# Shaping an Antibody Against a KTSC Domain Protein

The starting design is an antibody Fv that sits against a helix and the neighboring strands and loops of its target, a KTSC domain-containing protein from Acetobacter orientalis.

Target sequence: MLFNTIVTRPLMISGSSVISSAEYDASILELTITFRRGQTYTYSGVSLKVAEGLEMATSPGAYYDARIRGHYTRS

Starting design: VH: QVQLVETGGGLVQPGGSLRLSCEASEINFQKSTDTWVRQAPGKGLEWVSLILGNTLIALSDSLKGRFTVSRDNSKNTMNLEMNSLRAGDTAVYYCARRWYDDGEYKDVWGQGTTVTVSS VL: AIQLTQSPSSLSASVGDRVTITCQATHDIEDSLNWYQQKPGKAPKLLIYDANKLYTGVPSRFSGSGFGTTFTFTISSLQPEDIATYFCHQDYTLSGIFGPGTKVEIK

Predicted complex (target, then binder):
């Protein structure tokens, strides 16, 4: 799977008191989350399904805590 | 409630071009994953392309360079531009959309549009 | 790239029988495996998503299980309206491929 343009794309995150923004690179399965407290972390091996779930969740913060936090290599 | 309708299919000669459109009946889906999937007569389902949001686009490796996919959220449409068509591209083309509606998972398919490539 | 296989490729069973279909992935896809039903001339319909979650409105005789690379789809009591081809599908990566399908017929 290859794109003509290499783009880390923003996820449309809304309604979160915890997460400020997120970007997903589908070519390498990396999710980068910037928290409202100012920290930015990159998670490796994050599937398309998980990235979709975060973007589409009613509560992105709760989704992060349940599905992402502690489940992936973080840097 | 959401319905998808594919249009633009038809008979085309090898080397020709077609543009397929997928229109959704309900608007303002900014957080969905949209796909094109095709099925040749008597064959299985073959993934063609995916669009997540407005910016992430993937096409099947075998179709890159000949097909292009785009989405116009203002018209609530997804388009598949097909160039250099071959007999092997003959199929029913389905569009599909998946998303979460207030926590509930949704998966909707159109009825398909037929593309026939023959001389 | 991830490949999916299904077994059997086809089967015939009687009304009321338990039917089981297996899908194998070449890579660990966690629970990102879905099951679709397709009847002739119709679009596929989602039955099971995330390996084991029943889609809204789908009868409870349909179920799924598995994690990682091996997944199972079961019809607990086959009904006449279940004549169809069943496909597994992965949405772990952007290349959301389908398995080759399993055709289910009534004896």
């Amino acid at each position: 799977m290859l794109f003509n343009t290499i783009v880390t794309r923003p996820l449309m995150i809304s309604g979160s008191s915890v997460i400020s923004s997120a970007e997903y690179d589908a070519s390498i399965l990396e999710l980068t989350i910037t928290f409202r407290r100012g920290q930015t972390y990159t998670y490796s091996g994050v599937s398309l399904k998980v990235a979709e779930g975060l973007e589409m969740a009613t509560s992105p913060g709760a989704y992060y805590d349940a599905r992402i936090r502690g489940h992936y290599t973080r840097s | 409630q959401v319905q998808l309708v594919e249009t633009g299919g038809g008979l085309v000669q090898p080397g020709g071009s077609l543009r397929l459109s997928c229109e959704a009946s309900e608007i303002n889906f900014q957080k969905s994953t949209d796909t094109w999937v095709r099925q040749a007569p008597g064959k299985g389902l073959e993934w063609v392309s995916l669009i997540l949001g407005n910016t992430l686009i993937a096409l099947s490796d075998s179709l890159k360079g000949r097909f292009t996919v785009s989405r116009d959220n203002s018209k609530n449409t997804m388009n598949l531009e097909m160039n250099s068509l071959r007999a092997g591209d003959t199929a029913v083309y389905y569009c599909a959309r998946r998303w979460y509606d207030d926590g509930e998972y949704k998966d909707v398919w159109g009825q398909g549009t037929t593309v026939t490539v023959s001389s | 790239a991830i490949q999916l296989t299904q077994s059997p490729s086809s089967l015939s069973a009687s009304v009321g029988d338990r039917v089981t279909i297996t899908c194998q992935a070449t890579h660990d896809i966690e629970d990102s495996l879905n099951w679709y039903q397709q009847k002739p001339g119709k679009a596929p319909k989602l039955l099971i998503y995330d390996a084991n979650k029943l889609y809204t409105g789908v009868p409870s005789r349909f179920s799924g299980s598995g994690f990682g690379t091996t997944f199972t789809f079961t019809i607990s009591s086959l009904q006449p309206e279940d004549i169809a081809t069943y496909f597994c599908h992965q949405d772990y990566t952007l290349s959301g491929i389908f398995g080759p399908g399993t055709k289910v017929e009534i004896k």

All complexes here are modeled, so every binding outcome is a prediction rather than a measurement. Numbering is sequential along each chain.

On the helix, target E52 meets heavy-chain T33 and R98, while target K49 forms salt bridges with light-chain D50 and D91. CDR-H2 lies against target R9. Each design is made from, and compared with, the best so far: the incumbent.

## Design 1: heavy-chain L50M

Is binding weaker or stronger with heavy-chain L50M?

Prediction: Weaker, so the incumbent stays. Leucine only grazes target L48, whereas methionine packs against it. However, heavy-chain L52 and T55 lose their hydrogen bonds to target R9, suggesting that the longer side chain unsettles CDR-H2.

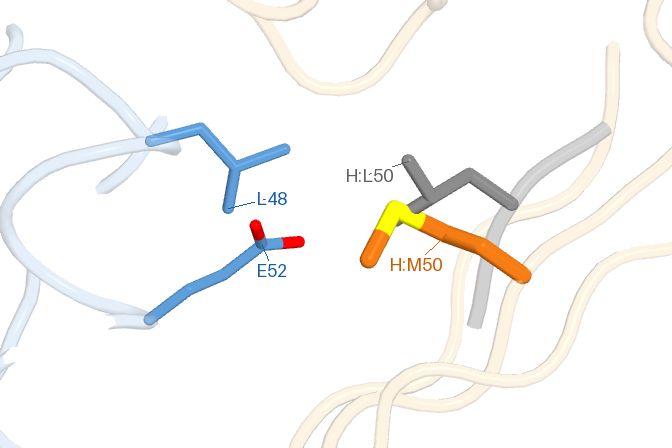
Heavy-chain L50M, with the old side chain gray, the new one orange, and target L48 and E52 blue. Here and below, any dashes link polar atoms that lie close in one sampled model; the text goes by what most predictions agree on, which may be fewer bonds.

## Design 2: light-chain S32L

How does light-chain S32L alter the interaction?

Prediction: It is greatly diminished. This CDR-L1 serine lightly brushes target S47 and K49, and with leucine the complex cannot be modeled reliably. There may be room only for something small.

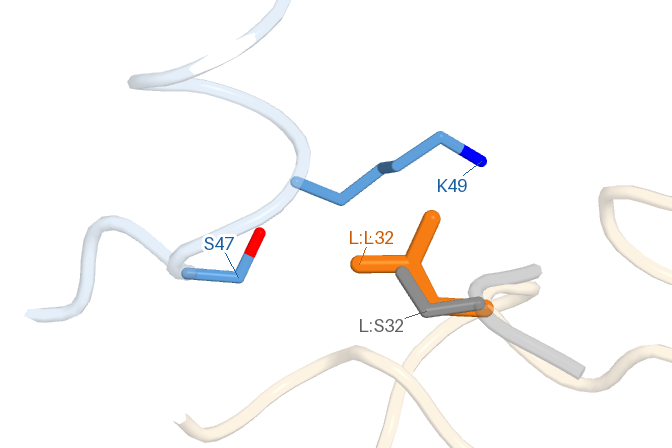
Light-chain S32L beside target S47 and K49.

## Design 3: heavy-chain G103R

True or false: would heavy-chain G103R impair recognition?

Prediction: True, and severely. Glycine and arginine both make only glancing contact between CDR-H3 and target T58, so the contacts leave the loss unexplained.

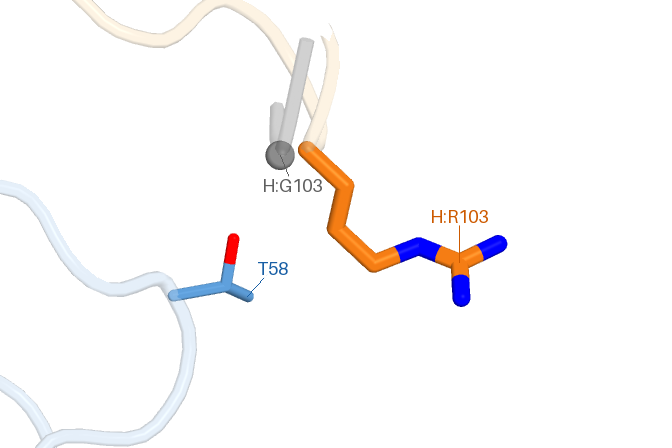
Heavy-chain G103R near target T58.

## Design 4: heavy-chain T55I

Does heavy-chain T55I outperform the incumbent?

Prediction: No, it underperforms. Isoleucine still rests against target R9 but lacks the hydroxyl that lets this CDR-H2 threonine hydrogen-bond to it. Light-chain E30 also loses its salt bridge to target R67, and either loss could contribute.

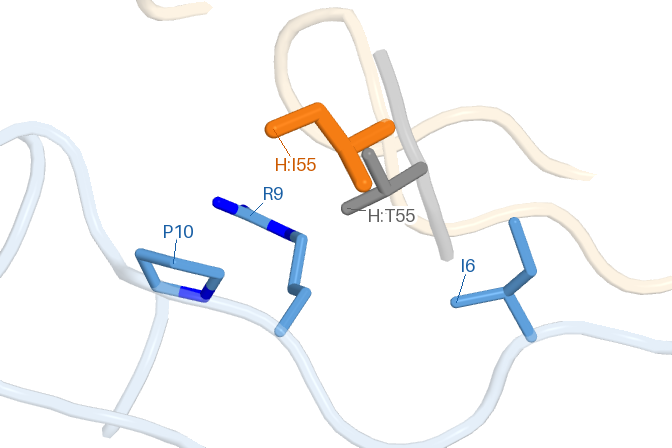
Heavy-chain T55I with target I6, R9 and P10.

## Design 5: heavy-chain A58S/Y105P

Would you keep heavy-chain A58S/Y105P or drop it?

Prediction: Drop it; binding is expected to suffer badly. Heavy-chain A58 has no lasting target contact, and heavy-chain Y105 only skims target K49, yet the mutant has no convincing placement. Proline might distort CDR-H3, but neither mutation is tested alone.

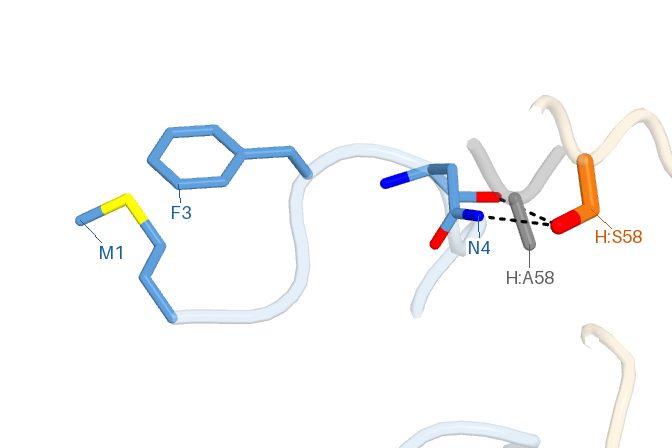
Heavy-chain A58S with target M1, F3 and N4.

## Design 6: heavy-chain K31Y

Is there any binding benefit from heavy-chain K31Y?

Prediction: None; it is a serious liability. This CDR-H1 lysine hydrogen-bonds to target S14, while tyrosine leaves the binder's position uncertain. A rigid ring may fit poorly where a flexible, charged side chain reaches the target.

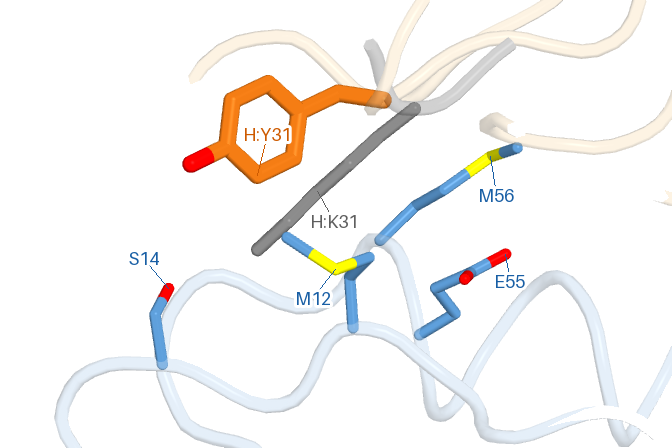
Heavy-chain K31Y with target M12, S14, E55 and M56.

## Design 7: light-chain D91T/Y92F

Is binding weaker or stronger with light-chain D91T/Y92F?

Prediction: Stronger, and this becomes the incumbent. In CDR-L3, threonine keeps the backbone hydrogen bond to target K49 and gives up the salt bridge, but it also removes a negative charge near target E52. Phenylalanine preserves tyrosine's packing against target S47 and its backbone bond to target L48.

Target K49 meanwhile gains a salt bridge from light-chain D31 and packing from light-chain S32 and D50. Relief of charge repulsion is plausible, though neither mutation can be credited separately.

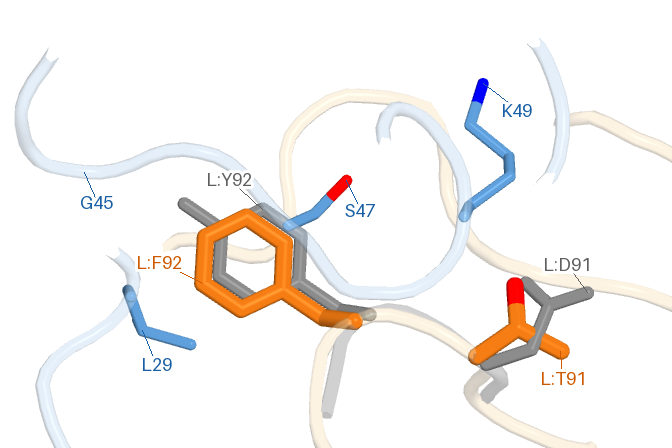
Light-chain D91T/Y92F with target L29, G45, S47 and K49.

## Design 8: heavy-chain S32W/light-chain D31Y

How does heavy-chain S32W/light-chain D31Y alter the interaction?

Prediction: It is sharply diminished, and no trustworthy complex emerges. Tryptophan adds bulk where serine scarcely reaches target M56, and tyrosine removes the charge that pairs with target K49 and R67. Either could be responsible.

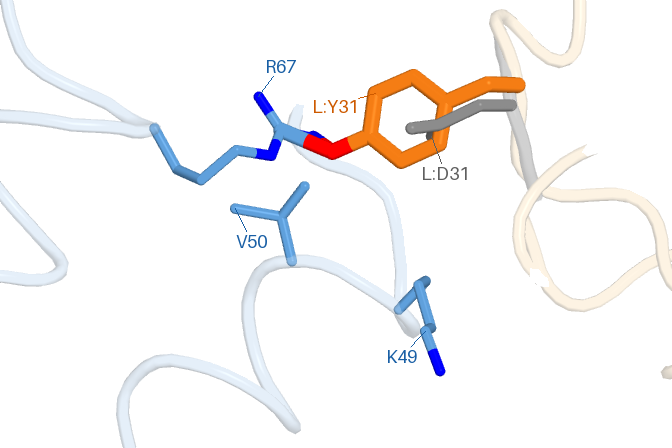
Light-chain D31Y with target K49, V50 and R67.

## Design 9: heavy-chain K31F

Suppose someone claims that heavy-chain K31F impairs recognition. True or false?

Prediction: True, by a wide margin. Phenylalanine's side chain cannot replace lysine's hydrogen bond to target S14, and the binder finds no dependable position. With tyrosine also failing, aromatic rings appear unsuited to this spot.

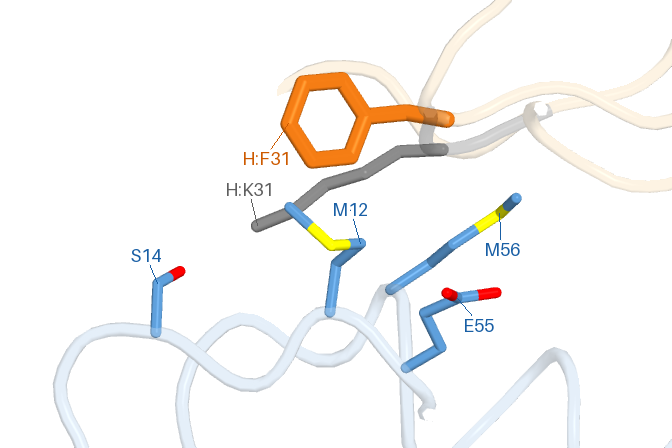
Heavy-chain K31F with target M12, S14, E55 and M56.

## Design 10: heavy-chain L52F

Does heavy-chain L52F outperform the incumbent?

Prediction: Yes, and it is carried forward. Leucine packs against target R9 and E52. Phenylalanine keeps that packing and adds target L11, L48, A51 and E55, although the backbone hydrogen bond to target R9 is absent from this model. The broad ring seems to fill a space between strand and helix.

Elsewhere, heavy-chain L50 settles against target L48, heavy-chain I57 gains a backbone hydrogen bond with target I6, and light-chain E30 hydrogen-bonds to target Y72.

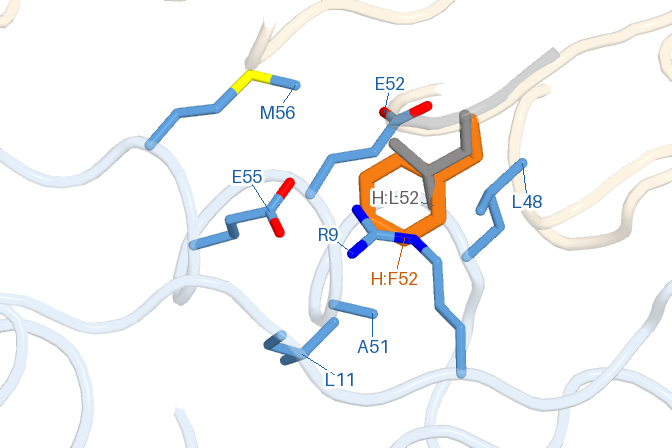
Heavy-chain L52F among target R9, L11, L48, A51, E52, E55 and M56.

## Design 11: heavy-chain G103D

Would you keep heavy-chain G103D or drop it?

Prediction: Keep it; modeled binding improves, making this the incumbent. Where glycine hardly meets target T58, aspartate packs against it and hydrogen-bonds to both its backbone and side chain. A short hydrogen-bond acceptor apparently suits this loop in a way that arginine does not.

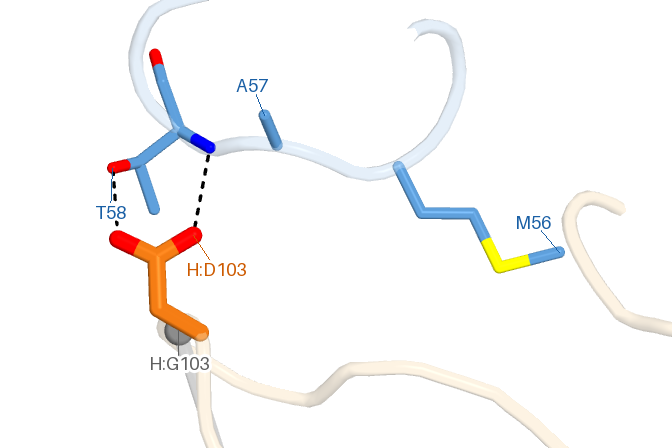
Heavy-chain G103D with target M56, A57 and T58.

## Design 12: heavy-chain I57F

Is there any binding benefit from heavy-chain I57F?

Prediction: No real benefit or harm, so the incumbent stays. Isoleucine's backbone hydrogen bond with target I6 gives way to a faint contact with target N4. The contacts do not show why this costs so little.

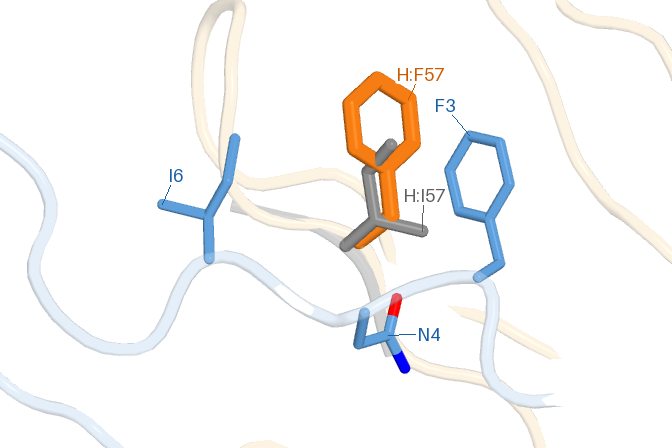
Heavy-chain I57F with target F3, N4 and I6.

## Design 13: heavy-chain S32E/L56F

Is binding weaker or stronger with heavy-chain S32E/L56F?

Prediction: Weaker. Glutamate, like serine, only grazes target M56. In CDR-H2, leucine lies against target V7, R9 and A26, while phenylalanine covers target I6, V7, T8, R9 and Y24. Broader contact evidently guarantees nothing, and the loss cannot be assigned to either mutation.

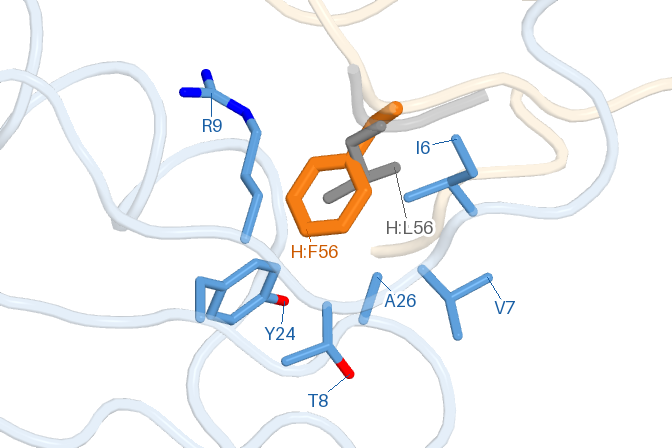
Heavy-chain L56F with target I6, V7, T8, R9, Y24 and A26.

## Design 14: heavy-chain D103L

How does heavy-chain D103L alter the interaction?

Prediction: It is greatly diminished. Leucine loses the hydrogen bonds to target T58 and scarcely reaches it, suggesting that aspartate's polar group matters more than its bulk. Heavy-chain T55 regains a hydrogen bond to target R9, but heavy-chain K31 loses its bond to the target M12 backbone and its packing against target E55. Heavy-chain L50 also stops packing against target L48.

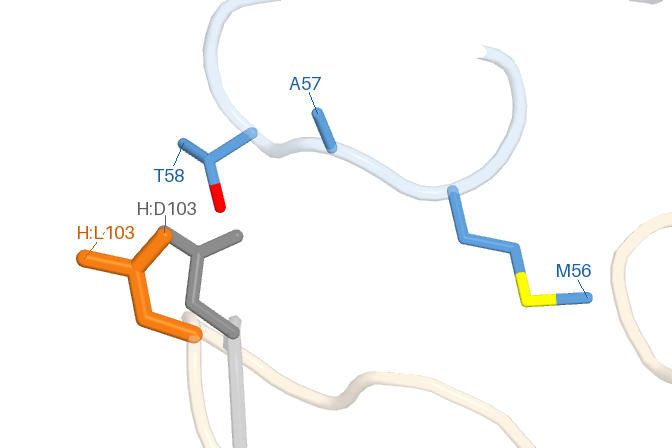
Heavy-chain D103L with target M56, A57 and T58.

## Design 15: light-chain E30L

True or false: would light-chain E30L impair recognition?

Prediction: True, and badly. Glutamate hydrogen-bonds to target Y72, whereas leucine merely brushes target G45 and Y72. Light-chain D31 loses its salt bridge to target K49, and light-chain S32 its packing there, so the disturbance may spread along CDR-L1. New packing by heavy-chain T33 and R98 against target E52, and by heavy-chain Y100 against target K49, apparently cannot compensate.

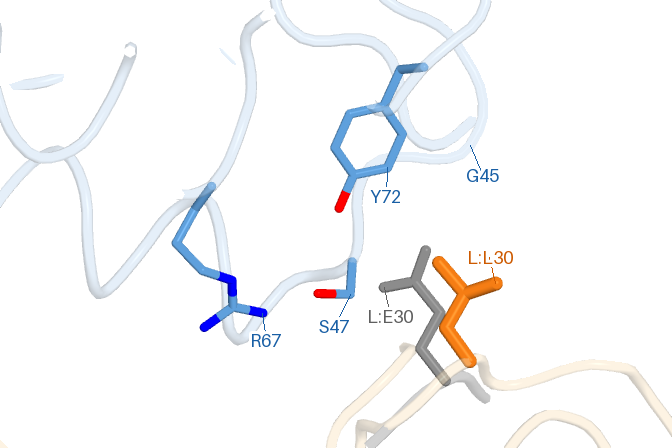
Light-chain E30L with target G45, S47, R67 and Y72.

## Design 16: heavy-chain Y100F

Does heavy-chain Y100F outperform the incumbent?

Prediction: No, they perform about alike, and tyrosine stays. Either ring in CDR-H3 rests against target M56, so the hydroxyl seems dispensable.

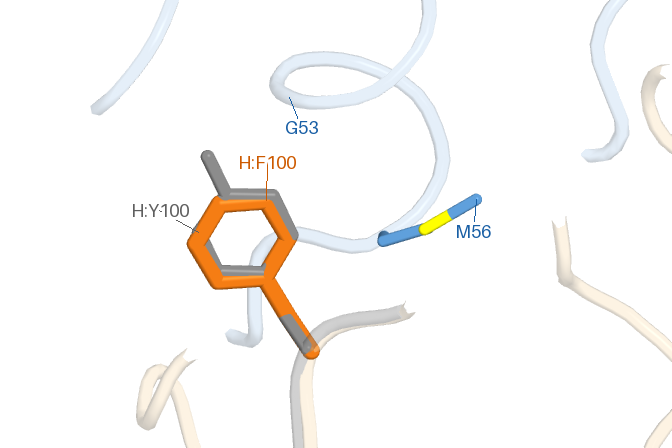
Heavy-chain Y100F with target G53 and M56.

## What does this target want?

The best overall is design 11, which combines heavy-chain L52F/G103D with light-chain D91T/Y92F. It is predicted to bind far better than the starting design, and its interface is modeled with confidence.

Final design: VH: QVQLVETGGGLVQPGGSLRLSCEASEINFQKSTDTWVRQAPGKGLEWVSLIFGNTLIALSDSLKGRFTVSRDNSKNTMNLEMNSLRAGDTAVYYCARRWYDDDEYKDVWGQGTTVTVSS VL: AIQLTQSPSSLSASVGDRVTITCQATHDIEDSLNWYQQKPGKAPKLLIYDANKLYTGVPSRFSGSGFGTTFTFTISSLQPEDIATYFCHQTFTLSGIFGPGTKVEIK

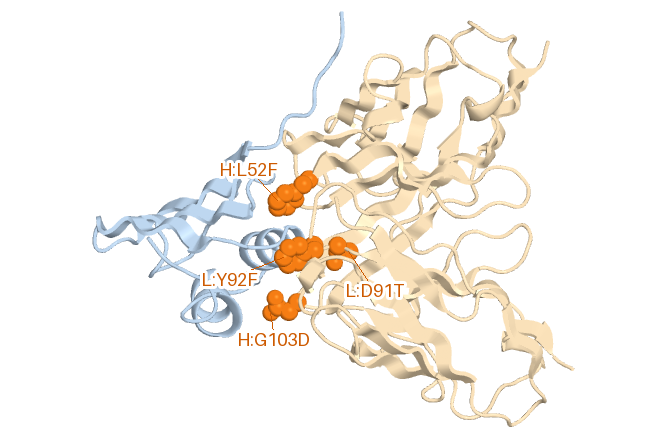
The final complex, with the target pale blue, the binder pale orange, and side chains that differ from the start as orange spheres.

On the heavy chain, the predictions favor phenylalanine at 52, between the target's strand and helix, and a short hydrogen-bond acceptor, aspartate, at 103 beside target T58. They retain flexible heavy-chain K31, which now reaches target M12 and E55, and heavy-chain T33 and R98 as polar partners for target E52. Either tyrosine or phenylalanine serves at heavy-chain 100.

On the light chain, they favor acidic D31 and D50 and small S32 around target K49, with light-chain E30 bonding to target Y72. Light-chain T91 and F92, favored as a pair, hold the helix backbone without placing a negative charge beside target E52.

The predictions argue against aromatic rings at heavy-chain 31, methionine at heavy-chain 50, isoleucine at heavy-chain 55, arginine or leucine at heavy-chain 103, and leucine at light-chain 30 or 32. Added hydrophobic bulk appears to help where there is space to fill, and to hurt where it replaces a side chain's hydrogen bond to the target.